Editing a nanobody against a DUF2141 domain-containing protein

Target, the DUF2141 domain-containing protein from Alphaproteobacteria: MTRSIFYSVLAALAFSAPALADGIALTVEGVRNANGKLLIIVFDDANAFDTLDMTKAVDYAEVPAKQGAVQHEFKALNKGPYAVLALHDENGDQNLNMEGEQLLEGIGASGVPTPEFDTDFAAASVMPGDVSISLYYDK

Starting nanobody, numbered sequentially along the chain: QVQLQESGGGLVQAGGSLRLSCAVSGINFRYRVFYWYRQAPGKQRELVAIITTKGKADYADSAKGRFTISRDNTKNTVYLQMDNLKPEDTAVYYCNARFIFSEYWGQGTQVTVSS

The predicted pose of the binder on its target:
Amino acid sequence: MTRSIFYSVLAALAFSAPALADGIALTVEGVRNANGKLLIIVFDDANAFDTLDMTKAVDYAEVPAKQGAVQHEFKALNKGPYAVLALHDENGDQNLNMEGEQLLEGIGASGVPTPEFDTDFAAASVMPGDVSISLYYDK
Amino acid sequence: QVQLQESGGGLVQAGGSLRLSCAVSGINFRYRVFYWYRQAPGKQRELVAIITTKGKADYADSAKGRFTISRDNTKNTVYLQMDNLKPEDTAVYYCNARFIFSEYWGQGTQVTVSS
Repeated sequence: MTRSIFYSVLAALAFSAPALADGIALTVEGVRNANGKLLIIVFDDANAFDTLDMTKAVDYAEVPAKQGAVQHEFKALNKGPYAVLALHDENGDQNLNMEGEQLLEGIGASGVPTPEFDTDFAAASVMPGDVSISLYYDK
Repeated sequence: QVQLQESGGGLVQAGGSLRLSCAVSGINFRYRVFYWYRQAPGKQRELVAIITTKGKADYADSAKGRFTISRDNTKNTVYLQMDNLKPEDTAVYYCNARFIFSEYWGQGTQVTVSS
């Protein structure tokens, strides 16, 4: 008769699998119209985000705009913390457009529900999972 | 179209002060991170100061305690106050505006510090 079942079974109860999230499931809300694209940029480094250094972004997406809410999934982003920036690029020039001093395009960041934009990684930090960003437009 | 216009450079004696301005037009000022860089003859361009969208400042070691970056969102202008100037501060100073994929440079303003 084998003896391995007595203690090997107990040893096989080592511990649960790591509680890693399945990346970031992003929802961008408050999209004003369906013109152009959303630009979504992800940082995992405070200096990179605080100074908007795109060469250090860890992920990037361009997603067709839809009025209301747009969803996008970053399946590979399983560590964190991350700062996520979203821009509604209505004319496709990869910039924020103005008319006079009025912002014509939407901007938002993770972790910060206020309409004020802030390049502070600590304030924008989120862990993998469900993430929502609300866009802000001046008009 | 887009302009970053530096001014306020010139000749100053060591120990003196200068205030540089960078007037910005043709882009949204409020959403940009601004930088001051400088480049002395024969040297690499180096960072001097950074100011974020909310006015949080950071400085290179060579500038700490002597230079102050600030921004005025109502005047669309970035400033660099330079105190206790040294001959080693002699350079062309450049204003730089950054947001995402866009980066704009000014033409530069000469600062010369005599001993």

All structures and binding effects here are predictions rather than measurements, and they may be mistaken.

1. The first mutant carries I50V and Y104E. In the starting nanobody, Ile50 rests against target Thr51 and Tyr104 hydrogen-bonds to target Asn95. Predicted affinity is essentially unchanged, so the starting design remains the current lead. The shorter Val50 only grazes Thr51, and Glu104 finds no lasting partner. Neither original contact seems essential, although a new salt bridge from binder Lys54 to target Asp120 may offset the losses.

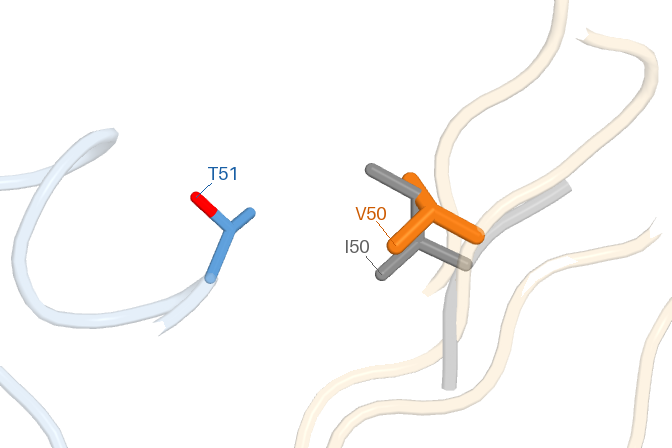
I50V beside target Thr51, with the old side chain gray, the new one orange and target residues blue. Only one of the repeated predictions is pictured each time, with dashes for its possible hydrogen bonds; the discussion ignores those that don't recur across predictions.

2. R98N and I100F both alter CDR3, where Arg98 brushes target Thr51 and Leu52, and Ile100 sits against target Ile41, Met54 and Leu85. Predicted affinity decreases. The mutant has no reliable placement on the target, so its contacts cannot be read. A phenyl ring may be too bulky for the hydrophobic site around position 100, but losing Arg98 could also matter.

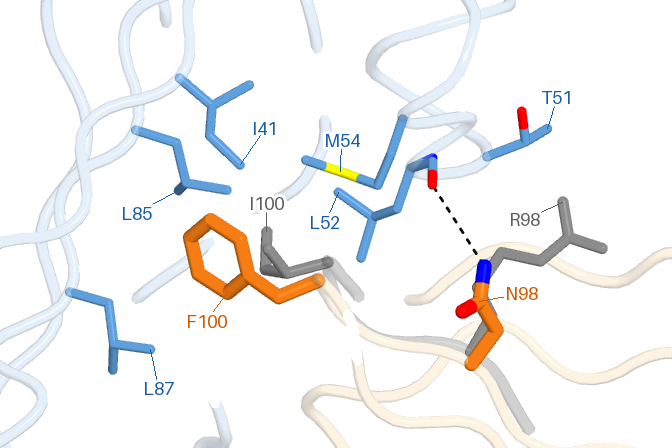
I100F and R98N with target Ile41, Thr51, Leu52, Met54, Leu85 and Leu87.

3. A57P and D58L replace two CDR2 residues that make no persistent contact with the target. Predicted affinity increases greatly, and this mutant becomes the current lead. Leu58 now lies against target Asn47 and Thr51, while Pro57 stays out of contact. Leucine plausibly adds buried surface and removes a negative charge near an acidic helix, and proline may stiffen the backbone. Because the edits arrive together, neither can take sole credit.

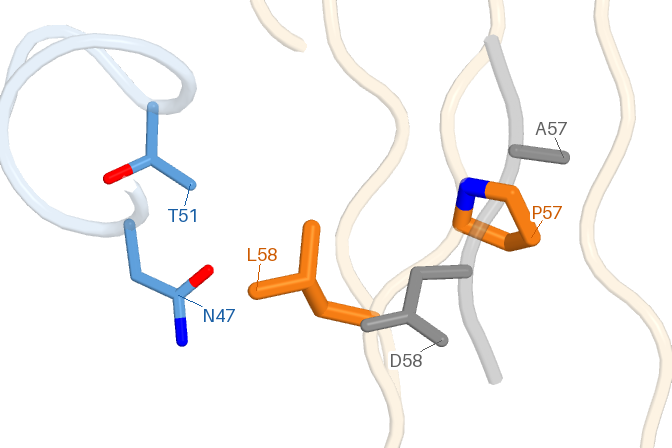
D58L and A57P with target Asn47 and Thr51.

4. Next come K54E and I100T. Binder Lys54 lies along target Asp118, Thr119 and Asp120, forming a salt bridge with the last, while Ile100 occupies its hydrophobic site. The result is a large decrease in predicted affinity, with no dependable pose. Glutamate would face two aspartates, and threonine would bring a hydroxyl into nonpolar surroundings. Either could explain the loss.

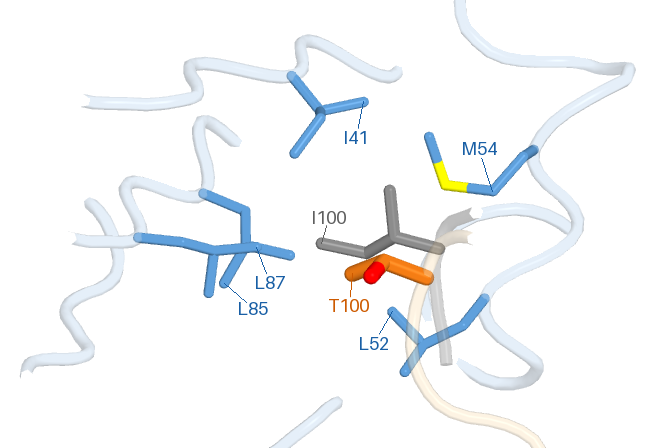
I100T among target Ile41, Leu52, Met54, Leu85 and Leu87.

5. This mutant pairs Y31L with K54Y. In CDR1, Tyr31 covers target Leu96, Leu103 and Phe117; Lys54 has its salt bridge to target Asp120. Predicted affinity decreases sharply. Leu31 makes only glancing contact with target Leu52 and Ile107. Tyr54 still lies along the acidic loop and adds a hydrogen bond to target Asp50, but it cannot form a salt bridge. The lost charge, the lost aromatic packing or both probably outweigh that new bond.

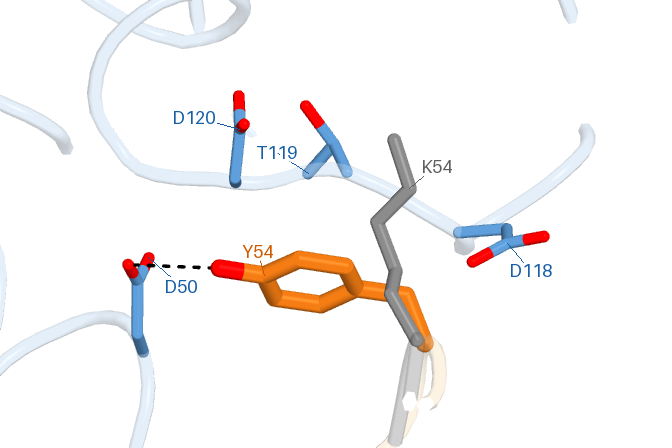
K54Y with target Asp50, Asp118, Thr119 and Asp120.

6. F101G and S102T change neighbors in CDR3. Phe101 contacts target Leu39, Met54, Tyr60 and Gln94, and Ser102 hydrogen-bonds to target Asn95. Here predicted affinity decreases by a wide margin. Thr102 keeps the hydrogen bond, whereas Gly101 scarcely reaches Met54. Removal of the ring is the likelier cause, since glycine offers no side chain to bury and also loosens the loop.

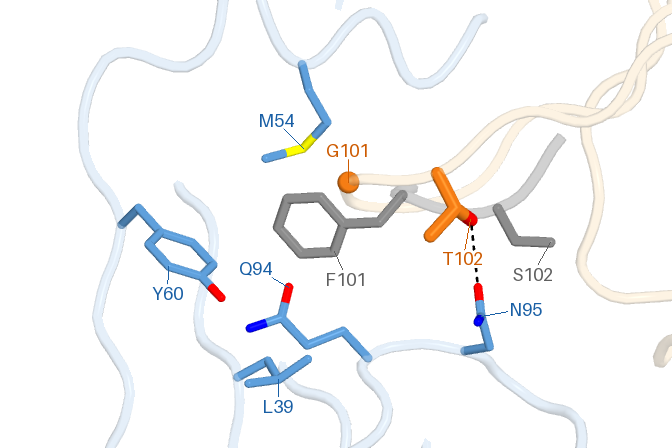
F101G and S102T with target Leu39, Met54, Tyr60, Gln94 and Asn95.

7. The edits are K56R and S102H, at a lysine that forms a salt bridge with target Asp50 and the serine that bonds to target Asn95. Predicted affinity holds about steady, and the current lead is kept. Arg56 preserves the salt bridge and adds a hydrogen bond to target Asn47. His102 bonds to the target backbone at Asp93 and Gln94, while binder Phe101 loses touch with target Leu39. Extra hydrogen bonds need not bring a net gain, perhaps because they replace bonds to water.

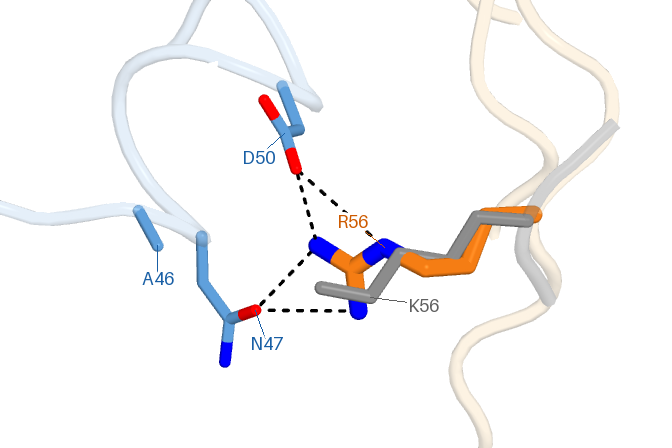
K56R with target Ala46, Asn47 and Asp50.

8. I100G and F101E replace the two CDR3 side chains that flank target Met54 and also reach target Ile41, Leu85, Leu39 and Tyr60. A steep decrease in predicted affinity follows, and no convincing pose emerges. Glycine would leave a gap, and glutamate would put a charge against a largely nonpolar surface. Both fit the idea that this region needs hydrophobic bulk.

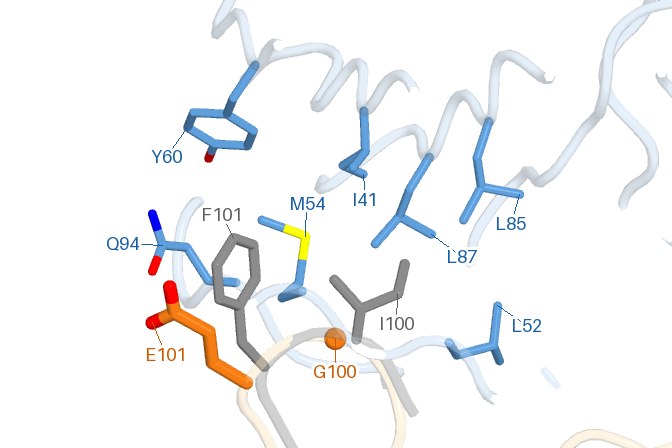
F101E and I100G, overlaid on the earlier design's pose, with target Ile41, Leu52, Met54, Tyr60, Leu85, Leu87 and Gln94.

9. In CDR2, T53P replaces a threonine that just brushes target Thr119, and K56L replaces the lysine paired with target Asp50. Predicted affinity decreases substantially. Pro53 and Leu56 each make only faint contact with Asp50, and the salt bridge is gone. Arginine was tolerated at position 56, which suggests that positive charge matters there, though proline may also distort the loop.

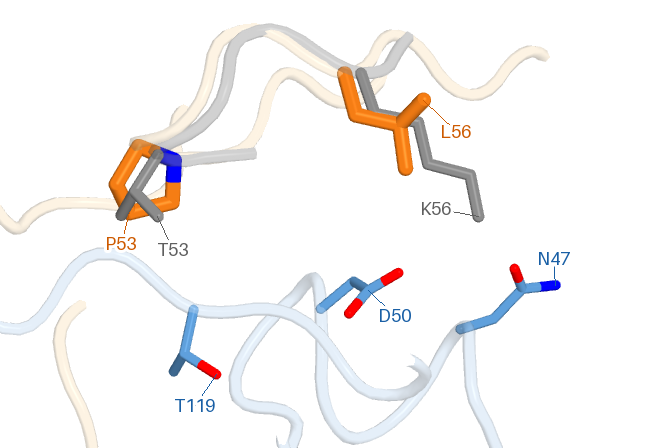
K56L and T53P with target Asn47, Asp50 and Thr119.

10. Y35H and I50F change two binder residues that meet target Thr51: Tyr35 bonds to its backbone and Ile50 leans on it. This mutant shows a large decrease in predicted affinity and cannot be placed with confidence. Histidine may be too short to make the tyrosine's hydrogen bond. Phenylalanine may crowd a spot where the smaller valine was tolerated.

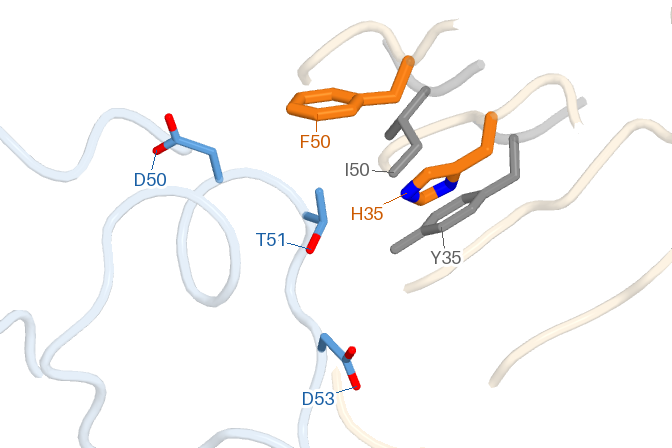
I50F and Y35H with target Asp50, Thr51 and Asp53.

11. V33T is combined with F101R. Val33 nestles against target Thr51 and Leu52, and Phe101 spans target Leu39, Met54, Tyr60 and Gln94. Predicted affinity decreases heavily, leaving no trustworthy pose. Threonine keeps valine's shape but adds polarity, while arginine is large but charged. Alongside the glycine and glutamate mutants, this suggests that position 101 needs hydrophobic character as well as size, although Thr33 may share the blame.

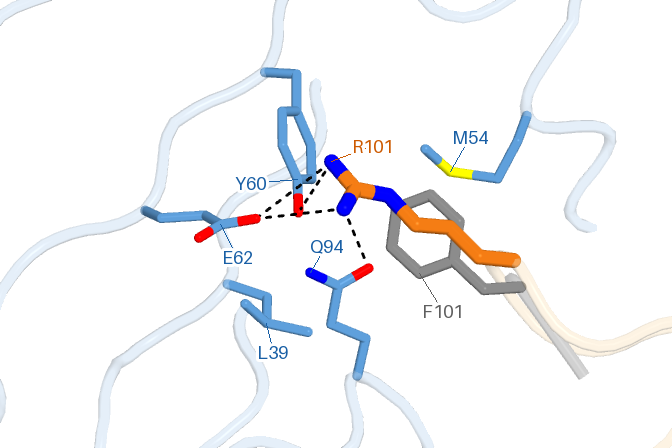
F101R with target Leu39, Met54, Tyr60, Glu62 and Gln94.

12. Y31R is now tried with K56R. Tyr31 lies on target Leu96, Leu103 and Phe117, and Lys56 pairs with target Asp50. Predicted affinity increases, making this the current lead, with A57P and D58L retained. Arg31 trades the hydrophobic contacts for a salt bridge to target Asp138, and Arg56 again engages Asp50 and Asn47. Target Glu101 gains a salt bridge from binder Arg32 and a backbone hydrogen bond from binder Asn28, while CDR3 gives up some packing. K56R brought no gain alongside S102H, so Y31R is the likelier contributor, probably through charge pairing, but it is never tested alone.

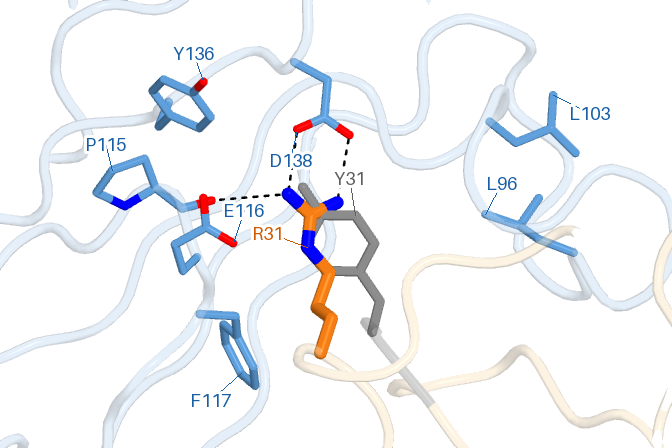
Y31R with target Leu96, Leu103, Pro115, Glu116, Phe117, Tyr136 and Asp138.

13. V33R and T53D put charges in place of the valine against target Thr51 and Leu52 and the threonine that skims target Thr119. There is a marked decrease in predicted affinity, and the pose becomes uncertain. Arginine probably cannot fit the space valine fills, and aspartate may be repelled by nearby target carboxylates. Even on this acidic target, positive charge seems to need room and a partner.

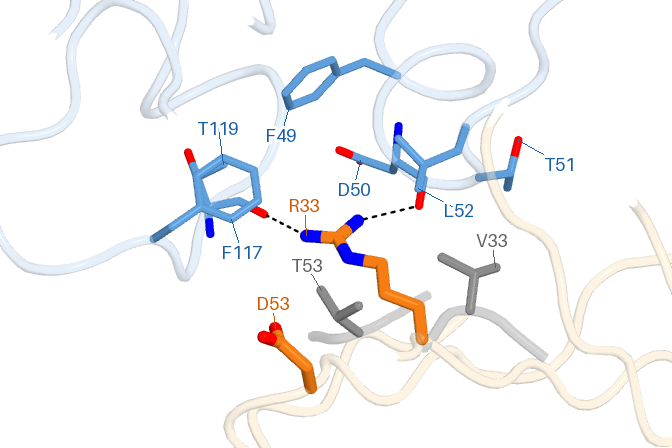
V33R and T53D with target Phe49, Asp50, Thr51, Leu52, Phe117 and Thr119.

14. R32S and R98Y remove two binder arginines: Arg32 forms a salt bridge with target Glu101, and Arg98 rests on target Leu52. Predicted affinity decreases. Tyr98 keeps the Leu52 contact and adds a hydrogen bond to its backbone, but Ser32 has no stable partner, and binder Asn28 loses its bond to Glu101. Releasing that glutamate, along with shedding two positive charges, plausibly costs more than the tyrosine returns.

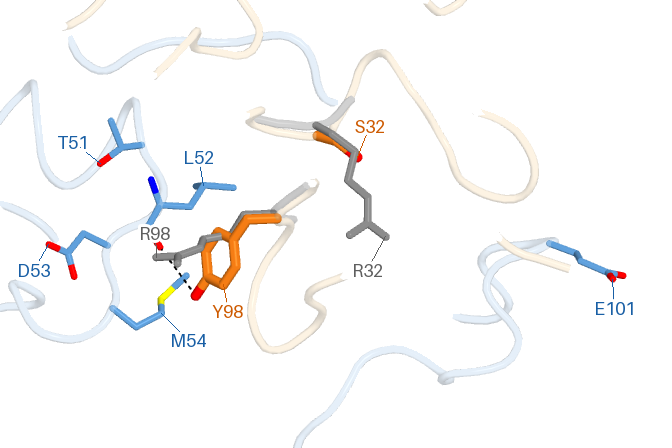
R98Y and R32S with target Thr51, Leu52, Asp53, Met54 and Glu101.

15. R56K and L58D restore two starting residues. Arg56 holds target Asp50 and Asn47, and Leu58 lies against target Asn47 and Thr51. Relative to the current lead, predicted affinity decreases. Lys56 now hardly meets Asp50, and Asp58 only grazes Asn47. Pro57 is still present, so the result supports a role for the contacts with this target helix, without separating the two edits.

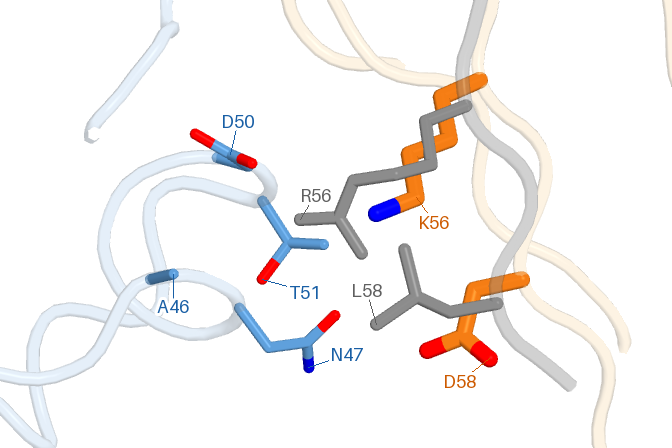
R56K and L58D with target Ala46, Asn47, Asp50 and Thr51.

16. N28D and R31Y alter CDR1, where the Asn28 backbone bonds to target Glu101 and Arg31 pairs with target Asp138. Predicted affinity decreases strongly. The nanobody shifts, with Asp28 moving onto target Met98 and Tyr31 returning to its hydrophobic patch. Binder Arg30 takes over Asp138, but the salt bridge from Arg32 to Glu101 breaks. The loss is larger than the earlier gain with Y31R, so repulsion between Asp28 and Glu101 may add to it.

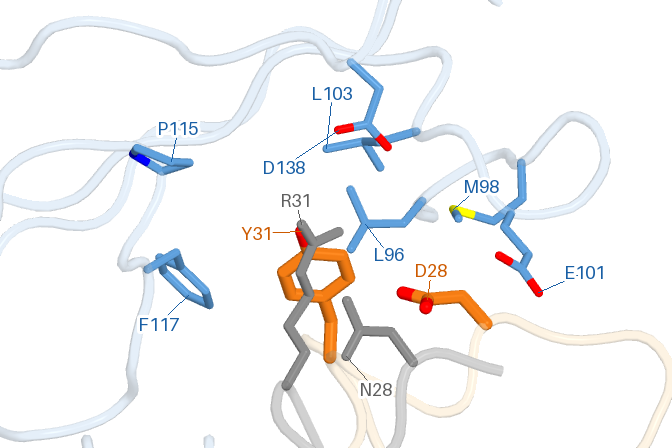
R31Y and N28D with target Leu96, Met98, Glu101, Leu103, Pro115, Phe117 and Asp138.

17. R32E reverses the charge that pairs with target Glu101, and V33N replaces the valine against target Thr51 and Leu52. The decrease in predicted affinity is large. Glu32 makes no sustained contact. Asn33 bonds to the target backbone at Asp50 and Thr51 but leaves Leu52. Charge repulsion and lost hydrophobic packing probably outweigh the new hydrogen bonds.

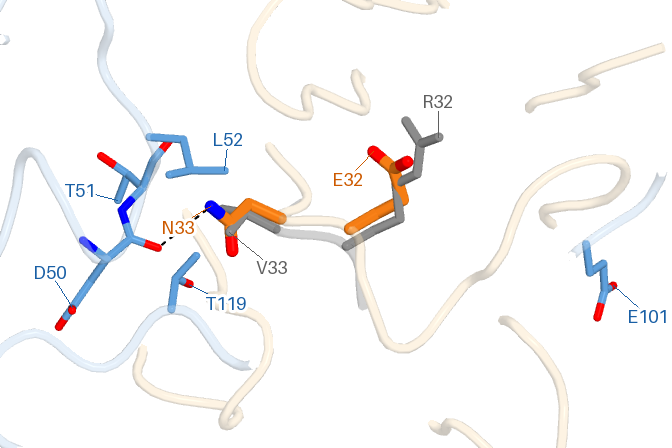
V33N and R32E with target Asp50, Thr51, Leu52, Glu101 and Thr119.

The best design overall is mutant 12, which carries Y31R, K56R, A57P and D58L. Its predicted affinity is far higher than that of the starting nanobody, and its interface is modelled with confidence.

Final sequence: QVQLQESGGGLVQAGGSLRLSCAVSGINFRRRVFYWYRQAPGKQRELVAIITTKGRPLYADSAKGRFTISRDNTKNTVYLQMDNLKPEDTAVYYCNARFIFSEYWGQGTQVTVSS

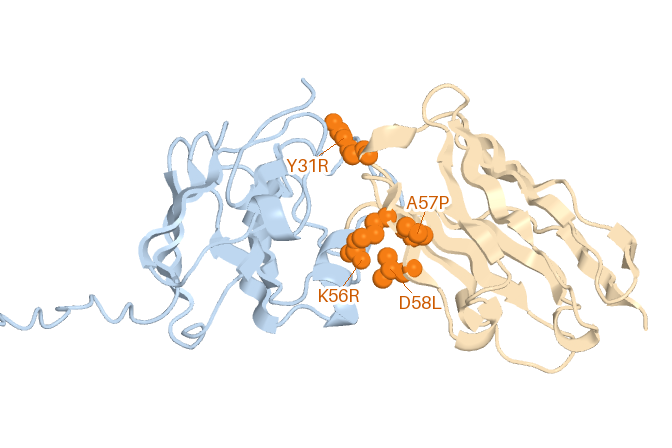
The final complex, with the target pale blue, the binder pale orange and side chains that differ from the start as orange spheres.

For this target, the predictions favor a hydrophobic center surrounded by well-placed positive charges. In the center, binder Ile100 contacts target Leu52, Met54 and Leu87, Phe101 contacts target Ile41 and Met54, and Phe99 contacts target Phe117. Around target Thr51, the preferred binder residues are a compact nonpolar Val33, a hydrogen-bonding Tyr35, a modest aliphatic side chain at 50, and Leu58 next to Pro57.

Around that center, basic binder residues meet the target's acids: Arg31 with Asp138, Arg32 with Glu101, Lys54 with the Asp118 to Asp120 loop, and Arg56 with Asp50. Binder positions 102 and 104 appear more forgiving.

The predictions argue against acidic residues at binder positions 28, 32, 53, 54 and 58, polar or charged ones at 33, 100 and 101, glycine at 100 or 101, and aromatic rings at 50 or 100. Every mutant carries two edits, so these preferences are inferences, best supported where several substitutions at one position agree.